# Fitting a nanobody to the antidote protein HigA

How does a binder cover a surface where hydrophobic side chains lie next to carboxylates? Burying the former is favorable, but taking water away from the latter costs energy unless new polar partners replace it. This site on the HigA family addiction module antidote protein from Pseudomonadota poses that problem, with phenylalanines, leucines and glutamates sharing its helices.

The target sequence: MRTLGYVTPGDVLREEFLEPLAISGRQLARDIGVAPNRISQLLKGERSVTAETALLLAKRFETSPEFWLNLQNSHDLEKARDKLSASGLSFPEWGPHSSVL

The starting nanobody (VHH), 124 residues long: QVQLQESGGGLEQAGDSLRLSCAASGLTPRFYADGWFRQAPGKEREFVAYISSAGALIYYTNSVKGRFTISRDNAKNTVYLQMNSLKPEDTAVYYCARQERYDYYDREELYDYWGQGTQVTVSS

The two are predicted to dock like this:
């Protein structure tokens, strides 16, 4: 696959949902009632998933909203970890989030 | 409903490689993901690897990163776990599982269907 932990929510949206369902970004924007450039920016990795967008995508594609928000958080954490690690910092391994209340 | 069947387990020596297969049969939902879990003797079942149906999303537990590779062949309805550089600590029964709604990847209670398991034994 293309990434080693750097997949964006837009990559997942394109590859797991839009392409297999043959749905364009424009059609998705119509389906969920947002401007087309919000979807195009999301697909390009130029826009973050907000809670509102997560709810709209969850409804459209029958996911949980947390699925989208966790993708965004994981992407942001990996990006930040890489940046800080390039400056010489190291980080412990934290437990899986499934043990968090 | 879906049935999952693992195969490919066996006895290997440390440093060797082994490939597990998980064949799925039955109805394929529109959205799904598959995972591998393992249970060593006397331990709780633990997450190993995850792959979404189109393969865009892949996760591994830290102890197998760089050694194990999950992949899929949707024409055969089969998920694979390639296990390289095997260690005695990899000895376990390996289970494949299917999640029929995208959710947390590493929580076994969020998987809807499970195979019966295949034994992998790695001797030093």
């Amino acid at each position: 696959m293309r990434t080693l932990g750097y997949v964006t929510p837009g990559d997942v949206l394109r590859e797991e949902f839009l392409e297999p369902l043959a749905i364009s970004g424009r059609q998705l924007a119509r389906d969920i009632g947002v401007a087309p450039n919000r979807i195009s920016q999301l697909l390009k990795g130029e826009r973050s998933v907000t809670a509102e967008t997560a709810l709209l995508l969850a409804k459209r594609f029958e996911t949980s909203p947390e699925f989208w928000l966790n993708l965004q958080n994981s992407h942001d954490l990996e990006k930040a970890r890489d940046k800080l690690s390039a400056s010489g910092l190291s980080f412990p391994e934290w437990g899986p989030h499934s043990s968090v209340l | 409903q879906v049935q999952l069947q693992e195969s490919g387990g066996g006895l290997e020596q440390a440093g060797d490689s082994l490939r597990l297969s998980c064949a799925a049969s039955g109805l394929t939902p529109r959205f799904y993901a598959d995972g591998w879990f393992r249970q060593a003797p006397g331990k709780e079942r633990e997450f190993v690897a995850y792959i979404s149906s189109a393969g865009a999303l892949i996760y591994y537990t830290n102890s197998v990163k760089g050694r194990f590779t999950i992949s899929r062949d949707n024409a055969k309805n089969t998920v694979y776990l390639q296990m390289n550089s095997l260690k005695p600590e990899d000895t376990a029964v390996y289970y494949c599982a299917r999640q029929e709604r995208y959710d947390y990847y590493d929580r076994e209670e969020l998987y809807d269907y499970w195979g019966q398991g295949t034994q992998v034994t790695v001797s030093s």

All structures and binding effects here come from computation, not measurement. Numbering runs sequentially along each chain and follows no antibody scheme.

Initially, all three of the binder's complementarity-determining regions (CDRs) reach the site. Phe31, Leu57 and Tyr102 meet hydrophobic target residues, while binder residues 52 to 56 hydrogen-bond to target Glu16. Each variant is compared with the parent sequence, the best design so far.

## F31M and L57K

These substitutions are predicted to destabilize the complex greatly. In the parent, CDR1 Phe31 rests on target Phe17, Leu21 and Phe61, and CDR2 Leu57 on target Val12, Phe67 and Leu71. The variant cannot be placed reliably. Burying a lysine charge is a plausible cost, as is losing the aromatic ring.

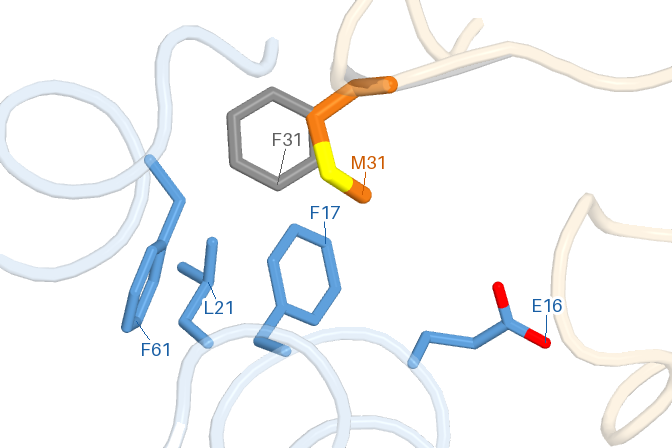
F31M, overlaid on the parent's pose near target Phe17, Leu21 and Phe61, with the old side chain gray, the new one orange and target residues blue. Each close-up shows one of several predicted models, with close polar atoms joined by dashes; the text follows the consensus of the predictions, so the two can differ.

## A56R and I58L

With these CDR2 substitutions, the binder is expected to bind about as before. Arg56 keeps alanine's contacts and adds salt bridges to target Asp11 and Glu15, but approaches target Arg2. Repulsion and desolvation may cancel the gain. Binder Leu58 only grazes the target's N-terminus, and the parent stays.

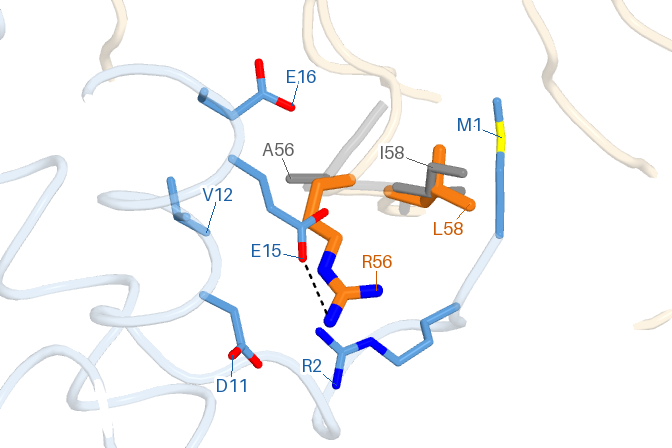
A56R and I58L with target Arg2, Asp11, Glu15 and Glu16.

## Y102R and D103V

Predicted binding after these CDR3 substitutions is sharply reduced, with no dependable pose. Tyr102 had hydrogen-bonded to target Glu16 and covered target Phe17, Thr63 and Phe67, while binder Asp103 made only glancing contact. Arginine may suit that largely nonpolar patch poorly, though valine could contribute.

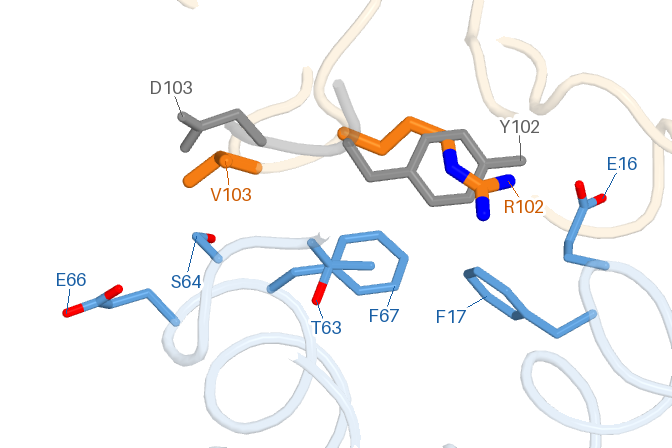
Y102R and D103V, overlaid on the parent's pose near target Phe17, Ser64 and Phe67.

## R101N and Y102F

This CDR3 pair leaves the modelled binder about as sticky as its parent, and is not kept. Phe102 loses the hydrogen bond to target Glu16 but still lies against target Phe17 and Phe67. Binder Asn101 gives up only marginal contacts. The tyrosine hydroxyl therefore appears dispensable.

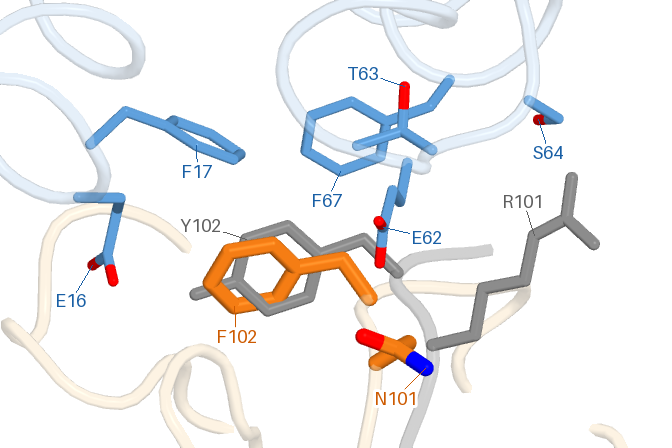
R101N and Y102F with target Glu16, Phe17, Thr63 and Phe67.

## Y102E and D106N

The computed interface is far worse than the parent's, and its geometry is uncertain. In CDR3, Asp106 had merely brushed target His97. The likelier problem is binder Glu102, which would bring a carboxylate beside target Glu16 and the two phenylalanines that tyrosine covered.

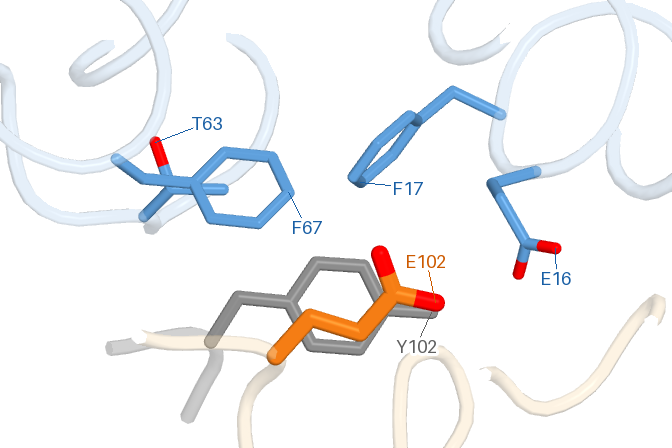
Y102E with target Glu16, Phe17, Thr63 and Phe67.

## A56S and R101L

Calculations indicate that this pair disfavors complex formation, and they yield no trustworthy pose. CDR2 Ala56 had sat against target Glu15 and Glu16, and CDR3 Arg101 had skimmed target Glu62 and Thr63. Losing a positive charge near glutamate may matter, but these contacts offer no clear explanation.

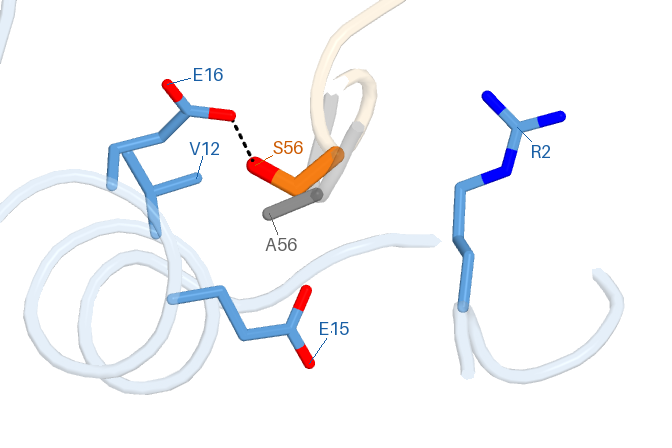
A56S with target Arg2, Val12, Glu15 and Glu16.

## Y102L and D106N

These substitutions are predicted to stabilize the complex, and both enter the parent sequence. Binder Leu102 drops the bond to target Glu16, still covers target Phe17, Thr63 and Phe67, and gains backbone hydrogen bonding with target Ser64. Binder Arg101 and Asp103 also gain packing, while Asn106 has no lasting contact.

The smaller leucine may let CDR3 settle closer. Because D106N also accompanied Y102E, the predictions clearly prefer leucine to glutamate here, although Asn106 may share in the gain over the parent.

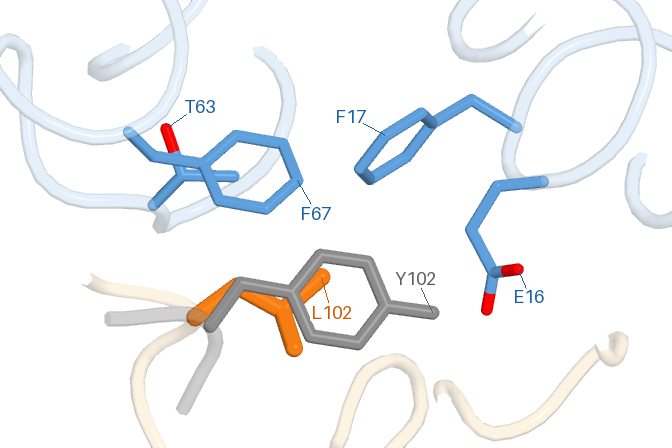
Y102L with target Glu16, Phe17, Thr63 and Phe67.

## A54L and Y104K

With this pair in place, the binder is predicted to bind more tightly, and both are carried forward. CDR2 Leu54 keeps alanine's contacts with target Glu16 and also reaches target Pro20. In CDR3, position 104 moves from target Asn70 to Glu66, a suitable neighbor for lysine. Either change could outweigh the contacts lost elsewhere, including binder Phe31's with target Phe61.

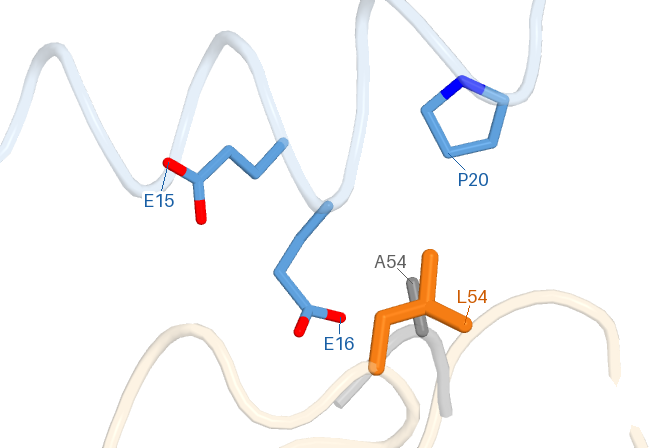
A54L with target Glu15, Glu16 and Pro20.

## L57N and R107E

Computed binding after these substitutions is reduced. Binder Asn57 still meets target Val12 and Leu71 but loses target Phe67, suggesting that an amide is a poor replacement for leucine on this nonpolar surface. CDR3 position 107 has no persistent contact either way, though its charge reversal could act at a distance.

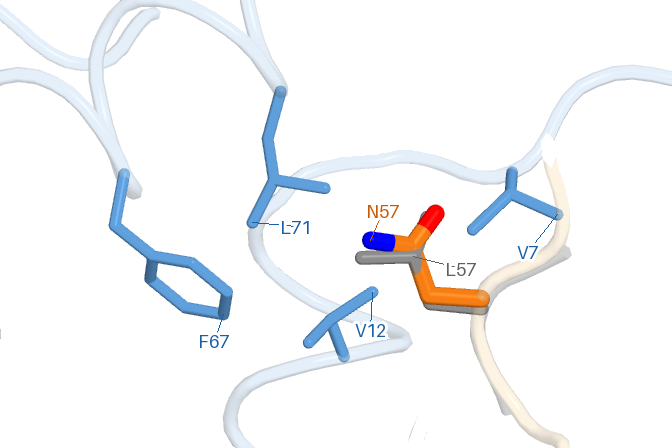
L57N with target Val7, Val12, Phe67 and Leu71.

## F31Y and Y50Q

This pair renders the modelled binder much less sticky, with no reliable placement. Binder Phe31 had lain against target Phe17 and Leu21, where an added hydroxyl might lack a partner. CDR2 Tyr50 had scarcely reached target Phe67, but could help support its loop.

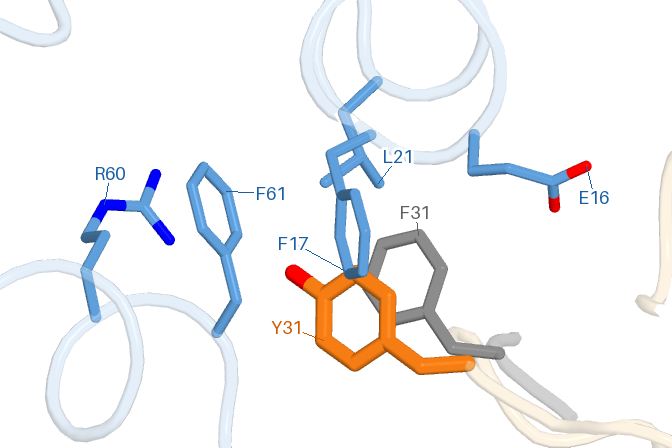
F31Y with target Phe17, Leu21 and Phe61.

## L54V and G55R

The predicted interface is far worse than the parent's. Binder Val54 preserves leucine's contacts, whereas Arg55 loses glycine's backbone hydrogen bond to target Glu16, and other CDR2 residues lose packing. Glycine may permit a turn that arginine strains, despite the opposite charge nearby.

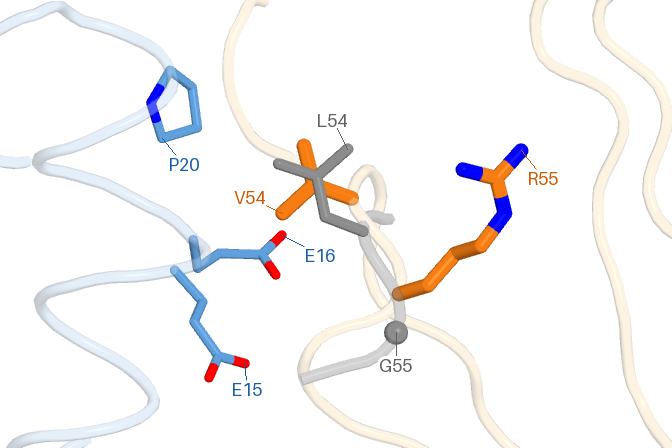
L54V and G55R with target Glu15, Glu16 and Pro20.

## S53G and Y59R

Calculations indicate that these CDR2 substitutions are roughly neutral toward complex formation, so the parent stays. Gly53 loses serine's hydrogen bond to target Glu16, and Arg59 loses tyrosine's packing against target Ser74. Hydrogen bonds gained from binder Asn62 to target Glu93, and from binder Leu102 to target Ser64, may compensate.

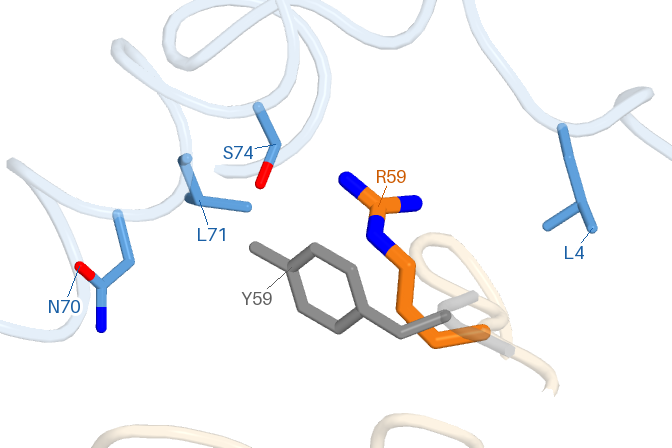
Y59R with target Leu4, Leu71 and Ser74.

## F31R and G55N

This pair is predicted to destabilize the complex severely, leaving its arrangement unresolved. Binder Arg31 would place a charge where phenylalanine met target Phe17 and Leu21. Binder Asn55 replaces the glycine whose backbone bonded to target Glu16. Either could be responsible.

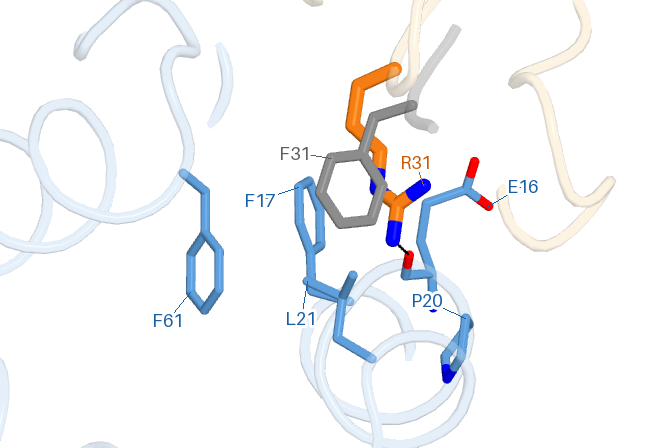
F31R with target Phe17, Pro20, Leu21 and Phe61.

## R101L and D103G

With these CDR3 substitutions, the binder is expected to bind far more loosely, and no convincing pose emerges. Asp103 had packed against and hydrogen-bonded to target Ser64, despite the nearby charge of target Glu66. Glycine removes that side chain and may loosen the loop. Binder Arg101 had made little contact, yet both variants containing R101L fare poorly.

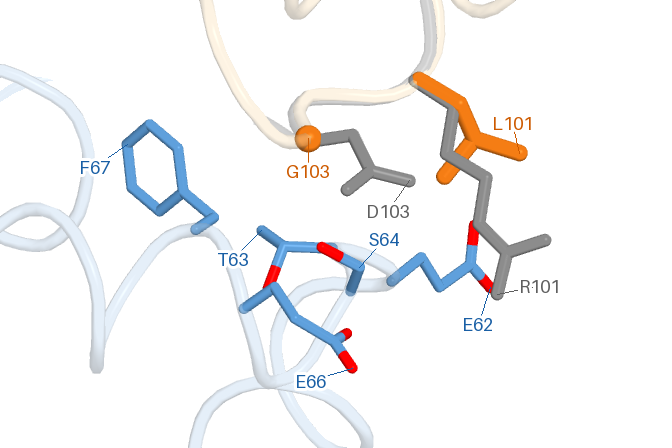
R101L and D103G, overlaid on the parent's pose near target Glu62, Thr63, Ser64 and Glu66.

## Y59N and R101K

Predicted binding after this pair is improved, and both join the parent sequence. Binder position 59 shifts from target Ser74 to Leu4, while Lys101 keeps a positive charge and settles against target Thr63, which arginine only brushed.

Nearby, binder Leu57 trades target Val12 for Leu4, and binder Ile58 pairs its backbone with that of target Arg2. A backbone bond to target Glu16 passes from binder Gly55 to Ser53. Engaging the target's N-terminal loop may explain the gain, but neither substitution is tested alone.

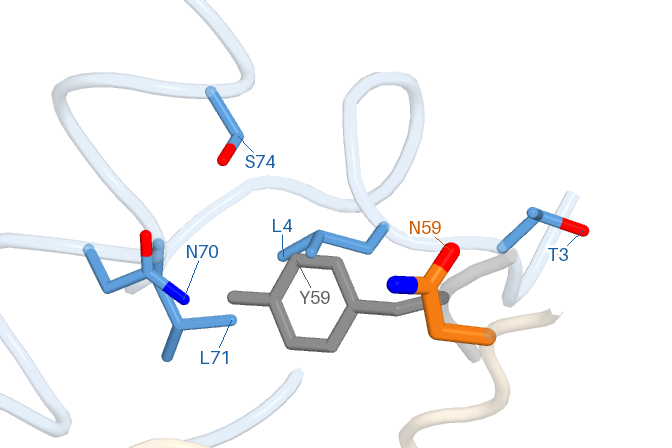
Y59N with target Thr3, Leu4, Leu71 and Ser74.

## L57S and D103Y

These substitutions make the binder far less sticky in the prediction, which gives no secure pose. Serine is probably too small and polar to replace binder Leu57 against target Leu4, Phe67 and Leu71. A bulky tyrosine may also disrupt binder Asp103's former fit at target Ser64.

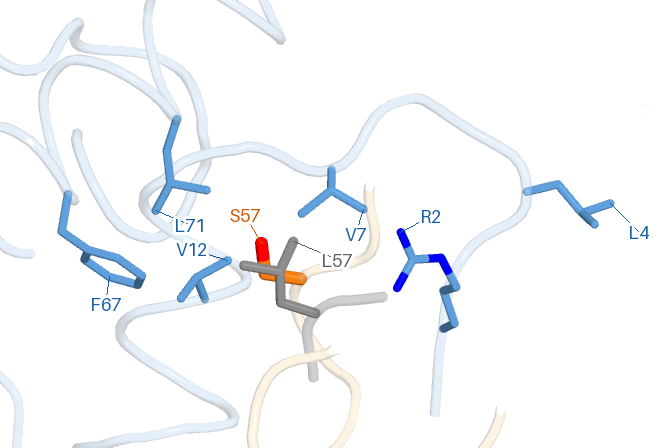
L57S with target Leu4, Val12, Phe67 and Leu71.

## L54I and L57G

The computed interface is much worse than the parent's. Binder Ile54 loses target Pro20, and Gly57 has no side chain to cover target Leu4, Phe67 and Leu71. Binder Ile58 also loses its backbone bonds to target Arg2 and Leu4, suggesting that side-chain packing supports the neighboring backbone pairing.

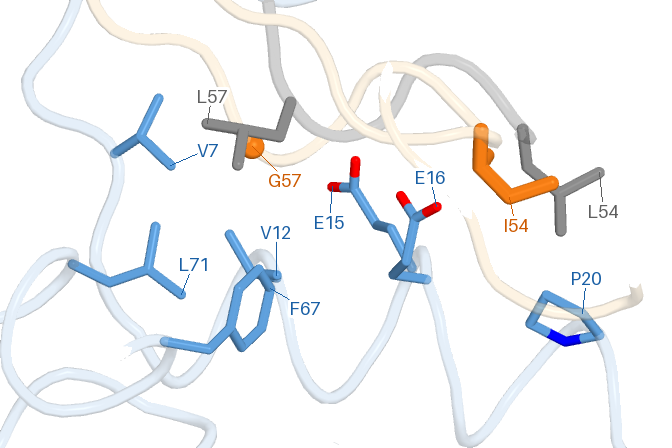
L54I and L57G with target Glu16, Pro20, Phe67 and Leu71.

## The design with A54L, Y59N, R101K, Y102L, Y104K and D106N

The best design overall carries these six substitutions. It is predicted to bind far better than the starting nanobody, and its interface is modelled with confidence.

Its sequence: QVQLQESGGGLEQAGDSLRLSCAASGLTPRFYADGWFRQAPGKEREFVAYISSLGALINYTNSVKGRFTISRDNAKNTVYLQMNSLKPEDTAVYYCARQEKLDKYNREELYDYWGQGTQVTVSS

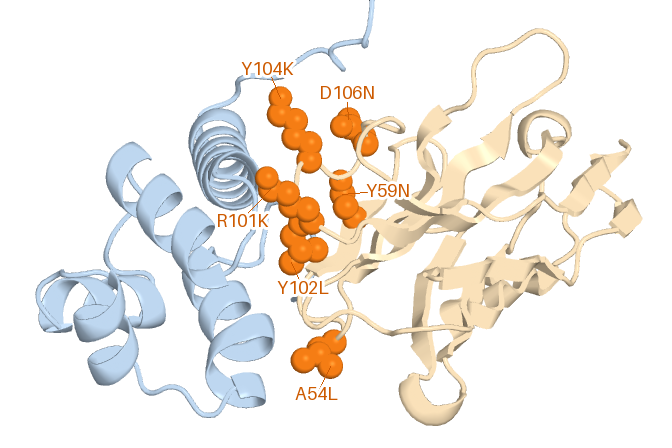
The whole final complex, with the target pale blue, the binder pale orange and side chains that differ from the start as orange spheres.

## What this target wants from a binder

The predictions favor hydrophobic side chains in all three binder loops: Phe31 against target Phe17 and Leu21, Leu57 against target Leu4, Phe67 and Leu71, and Leu102 against target Phe17, Thr63 and Phe67. Aromatic residues are also tolerated at 102.

They also favor surrounding target Glu16 with hydrogen bonds, here from binder Ser52, Ser53 and the CDR2 backbone, with glycine retained at 55. Around this core, binder Leu54 reaches target Pro20, binder Ile58 and Asn59 engage the target's N-terminal loop, and binder Asp103 bonds to target Ser64. Binder Lys101 and Lys104 lie against target Thr63 and Glu66, respectively.

Because substitutions come in pairs, individual preferences remain inferences. With that caution, the predictions favor avoiding charge at binder positions 31, 57 and 102, a small or polar residue at 57, and replacement of Phe31, Gly55 or Asp103.